# Tuning a minibinder against an MmcQ/YjbR family protein

The starting design is a helical minibinder of 82 residues that rests its first and third helices against an MmcQ/YjbR family DNA-binding protein from an Acidimicrobiia bacterium. Nothing here was tested at the bench: all structures and all effects on binding are computed predictions.

Target sequence: MTIESRRQRLIELAESLPEVTVEPGGDDNDHLGLSVRDRRFGWYLEDHHDDGVIALTCKAPPGVNTELADADPDRFFIPSYTGPRGWIGVRLDLNEVDWDHIDHLLEDAYRLTAPKSLVTQMEDNRPLP

Starting binder: NEELEELEEEIDELLDKLMGQPKYNFEELDDDFRRILRKYGLSESGSSSSSGLSEEAKEFRQMLEEFEKDKEEYLKRKRERQ

Folding the sequences together gives this model.
Amino acid sequence: MTIESRRQRLIELAESLPEVTVEPGGDDNDHLGLSVRDRRFGWYLEDHHDDGVIALTCKAPPGVNTELADADPDRFFIPSYTGPRGWIGVRLDLNEVDWDHIDHLLEDAYRLTAPKSLVTQMEDNRPLP
Amino acid sequence: NEELEELEEEIDELLDKLMGQPKYNFEELDDDFRRILRKYGLSESGSSSSSGLSEEAKEFRQMLEEFEKDKEEYLKRKRERQ
């Protein structure tokens, strides 16, 4: 998959969640902010620290960020600044990306952030009325 | 309780700036860090805030330490490109 394909796939997964907004940021839209009802729950980052890394960072349930980073440090990392507050980082620039796992991470981040009614809507496979 | 909630909101705004910028605006972010340190009395040498913020002060100082490392690395890379 190309970088553009990975960016687009992330957008599709994020936008499948009720009322998620994906806002471009930085120069030339190389960062994407993921939020619901004006609350940030994730970032898609391209080369944020001039390091060539493409990653998703997002909220995770308590302890999950350290558990994943300890188990698979090539794929997962503790983000600067947000890591102590429970966020997880996952590389999107590796040869293979497990998009089912990415979708699960986004779902958990959304569940931690969105109002209860929207979480219920997501979980009920909810069409809009 | 109210002071803690305000601090958490200000930290969240600061983190949104840090993560949302393609390159750090170090002058603006440095000013933001100093303002929060001053407003909530979180400095190492002169904490006069309530004892209910001591854990928050420790966490915030760790964030500042990370910021200072990022700033130093940025300045190093800038010198190397010249």

Along the binder's helix 1, E8 and D12 form salt bridges with the target's R85, and I11 lies against the same arginine. Binder D16 pairs with target R40, while binder M19 covers W43 and L45 on the target's strands. The target's loop residue Y81 is held by L18 from helix 1 and by E66, F67 and D70 from helix 3. In a binder loop, P22 meets target D27.

Each candidate is made from the current lead, the best design so far, and compared with it. All mutations are in the binder.

## D16Y and R77N

D16Y with R77N ranks worse. D16 in helix 1 had a salt bridge to target R40, which a neutral tyrosine cannot make, whereas R77 in helix 3 only brushed target D50. The lost charge pair is a plausible cause, but the candidate cannot be placed reliably on the target, so its contacts are unknown. The starting design stays.

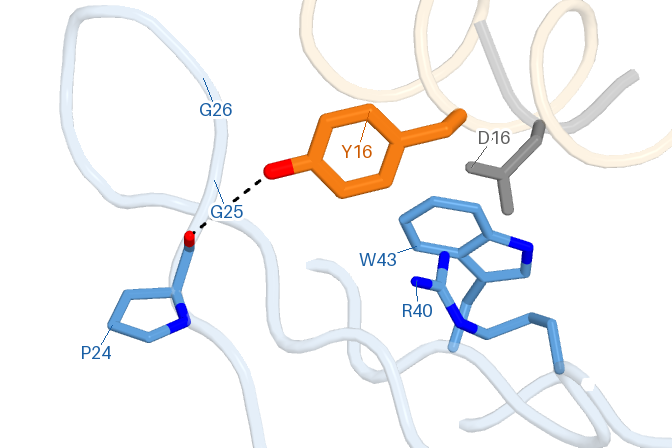
D16Y near target R40 and W43, with the old side chain in gray, the new one in orange and target residues in blue. In every panel, a dashed line is a polar contact in that particular model; only those that persist from model to model count as bonds in the text.

## M19F

M19F brings a predicted gain. Methionine lay against target W43 and L45. Phenylalanine keeps both, extends to H48 and Y81, and hydrogen-bonds to H31 through its backbone. The broad, rigid ring probably covers this largely aromatic patch more fully. This candidate becomes the current lead.

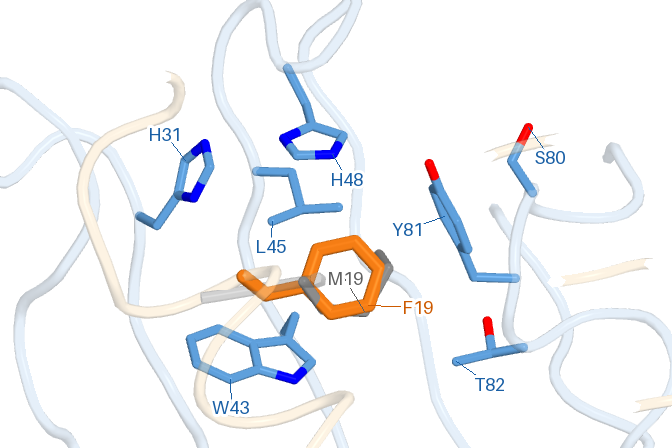
M19F among target H31, W43, L45, H48 and Y81.

## P22A and E66G

Together, P22A and E66G are predicted to be harmful. Loop position 22 only grazes target G26 and D27 with either residue. In helix 3, E66 rested against target S80 and Y81 and hydrogen-bonded to Y81, while glycine hardly reaches it. That loss, along with glycine's tendency to loosen helices, is the likelier explanation. Neither mutation is kept.

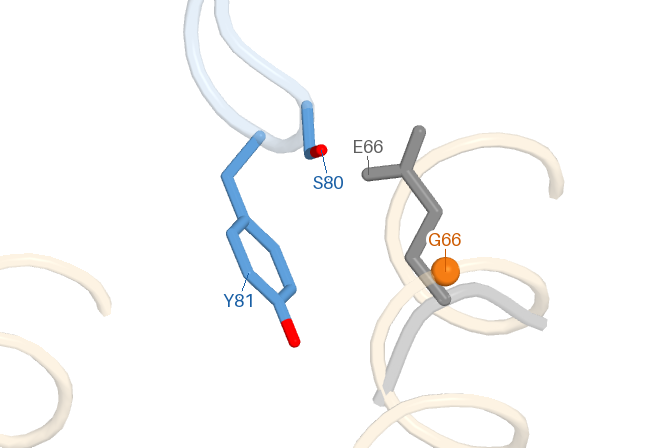
E66G beside target S80 and Y81.

## E8N and E56T

The candidate carrying E8N and E56T ranks better. In the current lead, E8 makes only a glancing contact with target R85, and the shorter, neutral asparagine forms a hydrogen bond to it. Position 56 in helix 3 has no lasting target contact before or after. Further along that helix, E59 and M63 settle against target R85, and Q62 against P84. A closer fit around this loop may account for the gain, though the mutations' shares cannot be separated. Both are carried forward.

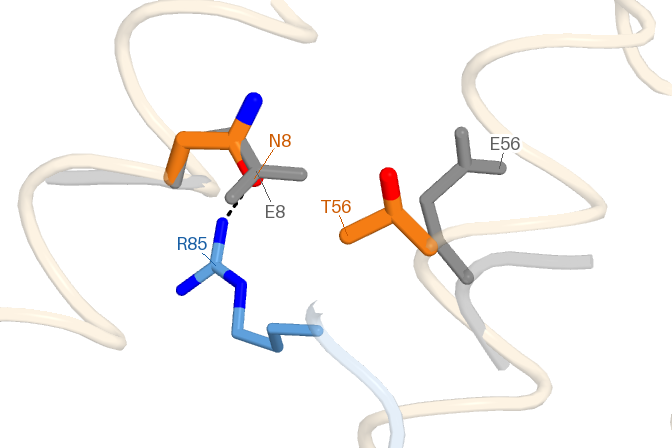
E8N and E56T, shown with target R85.

## L15T and F19M

Combining L15T with F19M gives a predicted loss. In helix 1, L15 lightly touched target Y81 and T82, and the smaller, polar threonine skims only T82. Methionine at 19 retains target W43 and L45 but gives up Y81 and the backbone bond to H31. Helix 3 also loses backbone hydrogen bonds to Y81 and the contact between M63 and target R85. Trimming both side chains may leave Y81 less well supported, and the current lead stands.

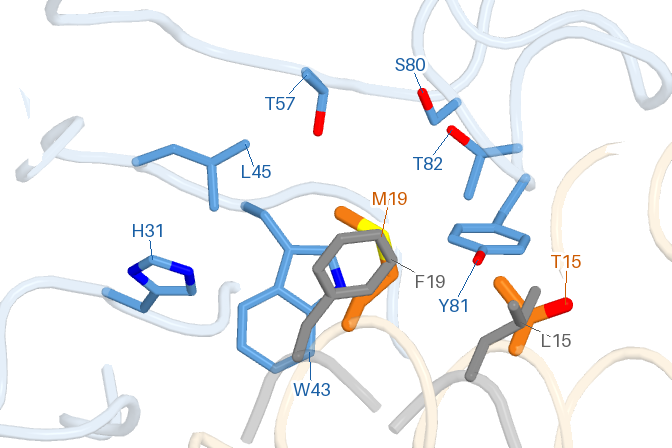
F19M and L15T with target H31, W43, L45, Y81 and T82.

## D16W and F19Y

D16W plus F19Y ranks far worse. Tryptophan lies against target R40 and W43 but sacrifices the R40 salt bridge. Tyrosine stays in the aromatic patch, trading the backbone bond to target H31 for a hydrogen bond to the backbone of S80. Binder L15 moves onto target Y81 and T82, while M63 leaves R85. The new contacts evidently do not compensate, perhaps because a charge pair is gone or a hydroxyl is awkward to bury. The pair is dropped.

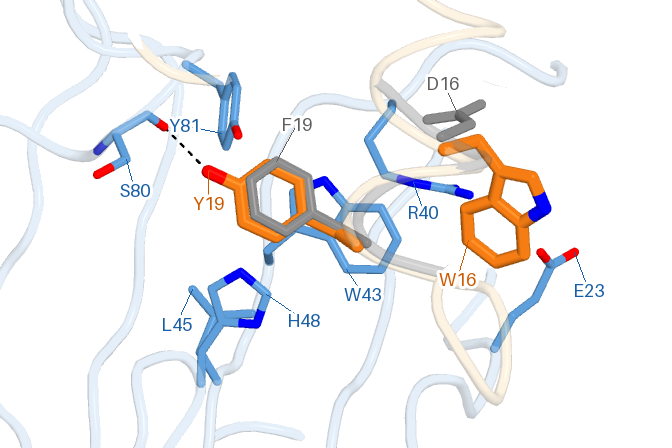
F19Y and D16W near target R40, W43, L45, H48 and S80.

## N8Y and F67M

A large predicted loss follows N8Y and F67M. N8 had hydrogen-bonded to target R85, and F67 in helix 3 had held target Y81 through side-chain contact and a backbone hydrogen bond. Both ends of the same target loop are thus disturbed, but the modelled complex is too uncertain to show what replaces these contacts. The current lead is unchanged.

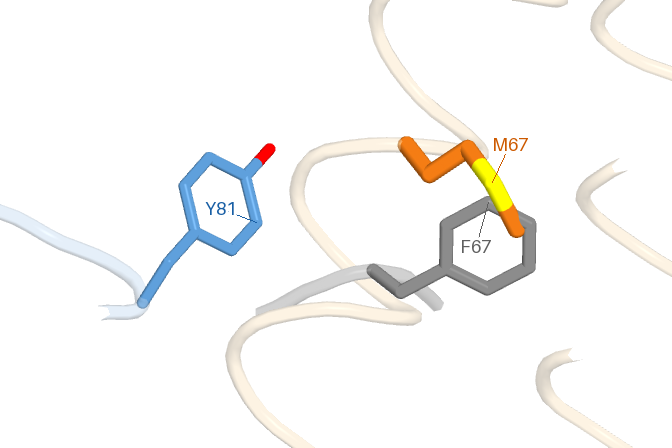
F67M next to target Y81.

## M63L

On its own, M63L is predicted to be harmful. Methionine in helix 3 spanned target Y81 and R85, but leucine reaches only Y81. Its neighbors suffer too: E59 loses its close fit with target R85, Q62 with P84, and F67 with Y81. Both residues are hydrophobic, so the trouble is probably leucine's shape. M63 stays.

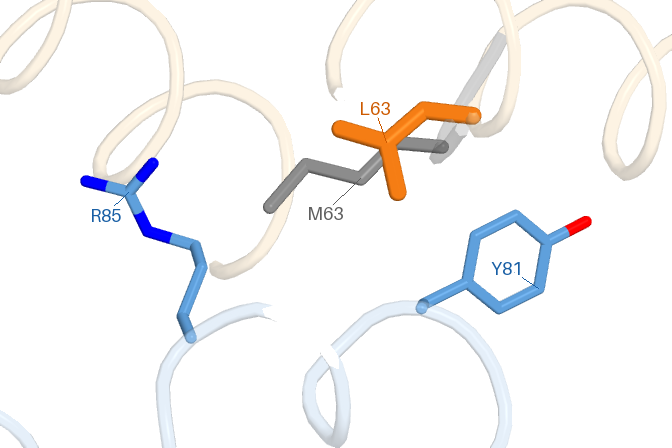
M63L with target Y81 and R85.

## N8Y and D70W

With N8Y and D70W, the design ranks far worse. Tyrosine leans on target R85 without asparagine's hydrogen bond. D70 in helix 3 had hydrogen-bonded to target Y81, whereas tryptophan turns to H48, touching it and bonding to its backbone. The whole binder shifts: backbone bonding to target G26 passes from G20 to F19 and Q21, and E59 slips off target R85. Bulky rings seem a poor exchange for these small polar anchors, and both are discarded.

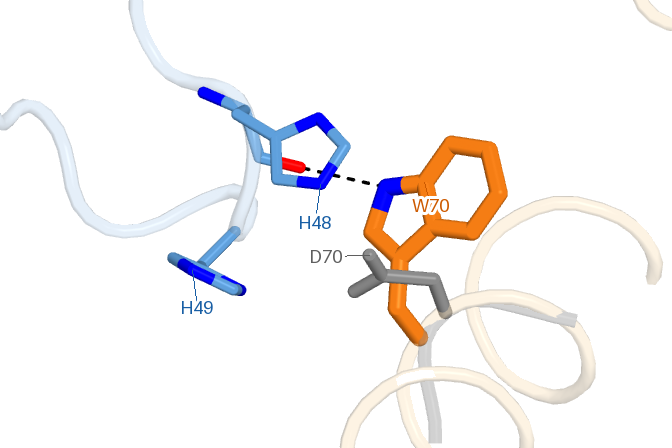
D70W near target H48 and H49, with the old binder laid onto the new pose.

## K23P and R77H

K23P and R77H produce a predicted loss. The backbone of loop residue K23 had hydrogen-bonded to target D27, and proline makes no steady contact. Proline lacks a backbone NH and restricts loop shape, either of which could matter. Position 77 stays clear of the target in both versions. The current lead holds.

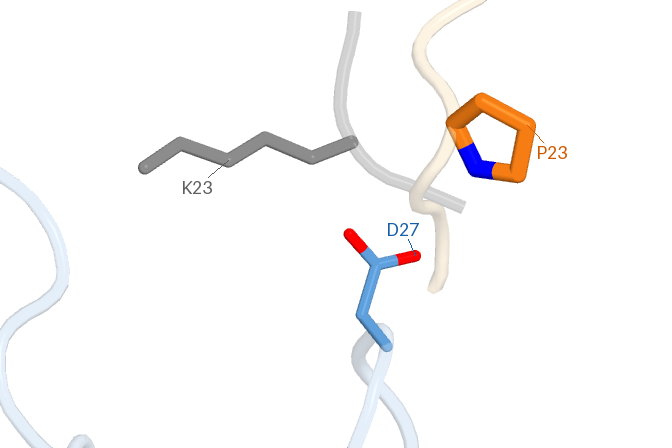
K23P near target D27, with the old binder laid onto the new pose.

## E59Q and M63I

E59Q with M63I is predicted to be helpful. Glutamine keeps the contact with target P84 and replaces the salt bridge to R85 with a hydrogen bond. Isoleucine touches target Y81 and R85, as methionine did, and adds P84, although F67 loses its backbone bond to Y81. Isoleucine branches closer to the backbone than leucine, which may suit this loop, but the gain belongs to the pair. Both enter the current lead.

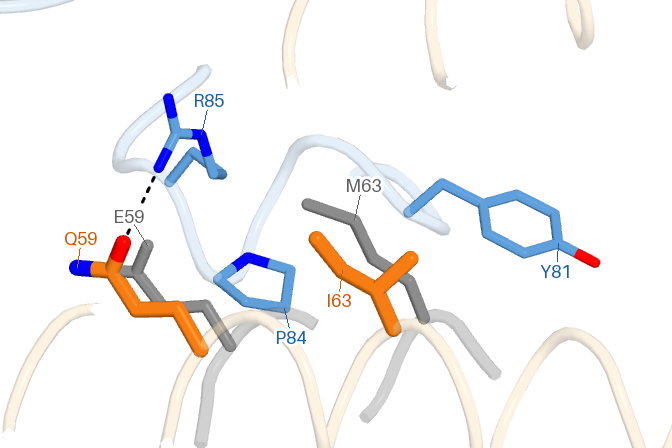
M63I and E59Q against target Y81, P84 and R85.

## F67R and D70S

Introducing F67R and D70S leads to a large predicted loss. F67 had rested against target Y81, and D70 had hydrogen-bonded to it. Arginine puts a charge where a nonpolar ring was, and serine is shorter than aspartate and uncharged. Both could weaken the site that receives Y81, though no dependable binding arrangement emerges to confirm this. Neither is retained.

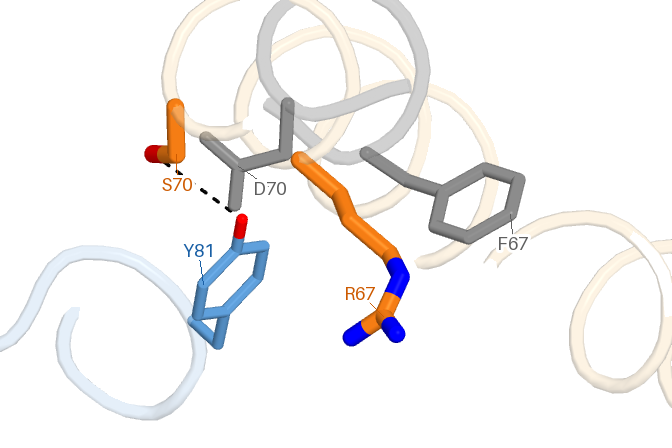
D70S and F67R around target Y81.

## P22S

P22S is predicted to be harmless, ranking about level with the current lead. Proline only skimmed target G26 and D27, while serine hydrogen-bonds to D27. A bond at the rim of an interface competes with water, which may be why it adds no clear benefit. P22 remains.

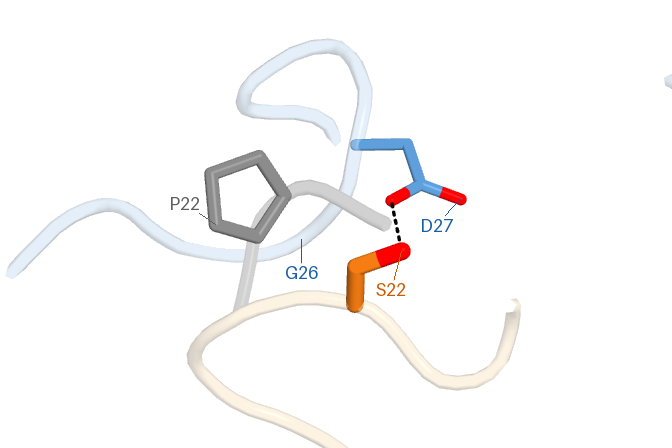
P22S beside target G26 and D27.

## F19M and E66R

F19M with E66R leaves the ranking essentially unchanged. Methionine touches target W43 and L45, giving up Y81, T82 and the backbone bond to H31, while binder L15 closes in on Y81. Arginine lies along target S80 and Y81 as glutamate did, but hydrogen-bonds to S80 instead of the Y81 backbone. The effects may offset each other, or position 66 may need length more than a particular charge. The current lead is kept.

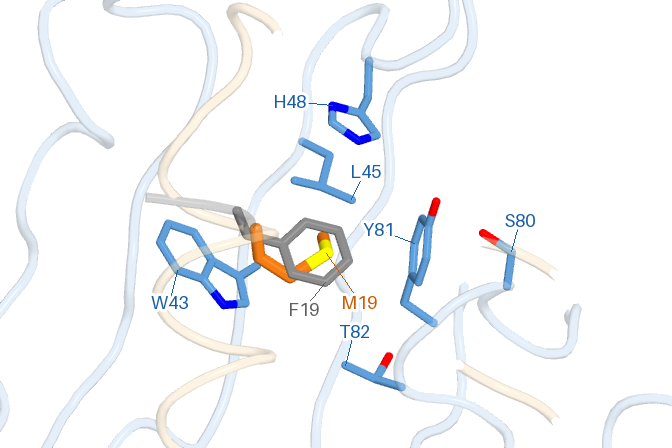
F19M with target W43, L45, Y81 and T82.

## E66M and D70I

The pair E66M and D70I ranks far worse. Methionine covers target S80, Y81 and P84, and isoleucine touches Y81, but the hydrogen bonds that E66 and D70 made to Y81 vanish. Binder F67 also loses contact with it. The tyrosine appears to need polar partners that hydrophobic contact cannot replace. Both mutations are set aside.

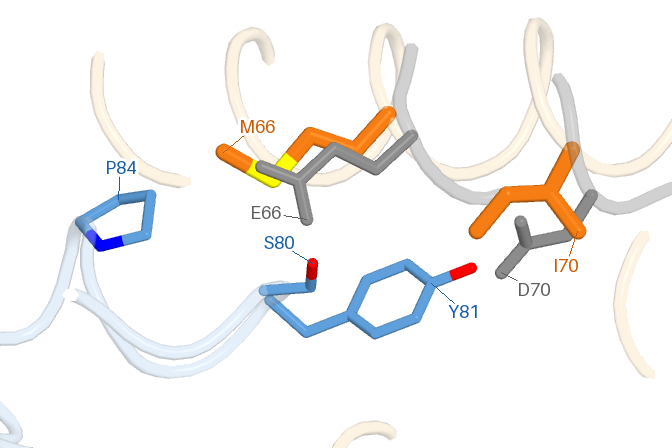
E66M and D70I with target S80, Y81 and P84.

## F19V and G20A

F19V and G20A yield a predicted gain. Valine keeps only target W43, relinquishing Y81, T82 and the backbone bond to H31. Alanine lightly touches target G25, G26 and W43, without glycine's backbone bond to G26. Binder L15 now rests against target Y81 and T82, while F67 leaves Y81. The contacts alone do not explain the improvement. Alanine may steady the end of helix 1, and valine may let L15 settle in. Both are carried forward.

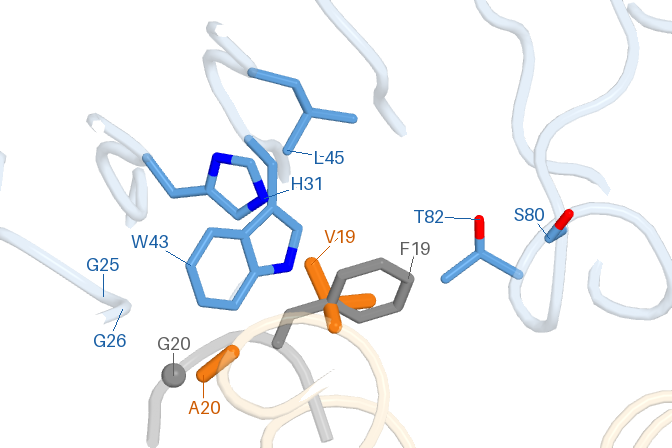
F19V and G20A near target G25, G26, H31 and W43.

## What this target wants from a binder

The best design carries E8N, F19V, G20A, E56T, E59Q and M63I. It ranks far better than the start, and its interface is predicted with confidence.

Final binder: NEELEELNEEIDELLDKLVAQPKYNFEELDDDFRRILRKYGLSESGSSSSSGLSETAKQFRQILEEFEKDKEEYLKRKRERQ

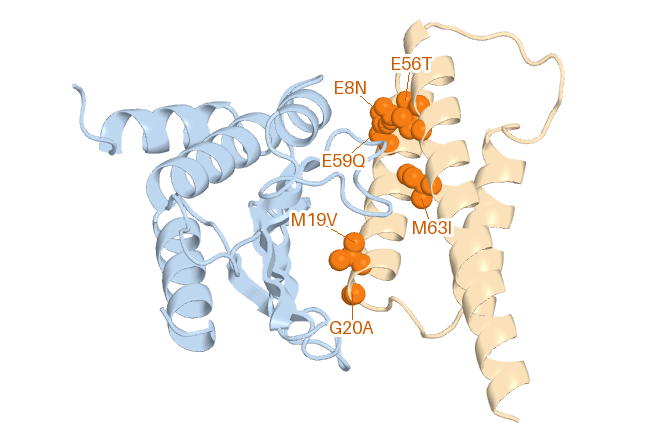
The final complex, with the target in pale blue, the binder in pale orange and side chains that differ from the start as orange spheres.

The predictions favor a binder that grips the target's loop from Y81 to R85 between two helices. Around target R85, they favor an acidic D12, neutral hydrogen-bonding amides at 8 and 59, and a nonpolar I11. Binder Q59 and Q62 cover target P84, and I63 spans Y81, P84 and R85. Around target Y81, they favor hydrophobic L15 and L18, a long polar side chain at 66, and D70 as a hydrogen-bond partner.

On the target's strands, the preferred arrangement is an acidic D16 opposite R40 and a hydrophobic residue at 19 against W43. That residue need not be large, since valine serves well alongside A20.

The predictions disfavor leucine at 63. Designs also fare worse with bulky aromatics at 8 or 16, threonine at 15, proline at 23, glycine at 66, or replacements for F67 or D70, although each of these came with a second mutation. Above all, the predictions argue against trading the polar bonds to target R40, Y81 and R85 for extra bulk.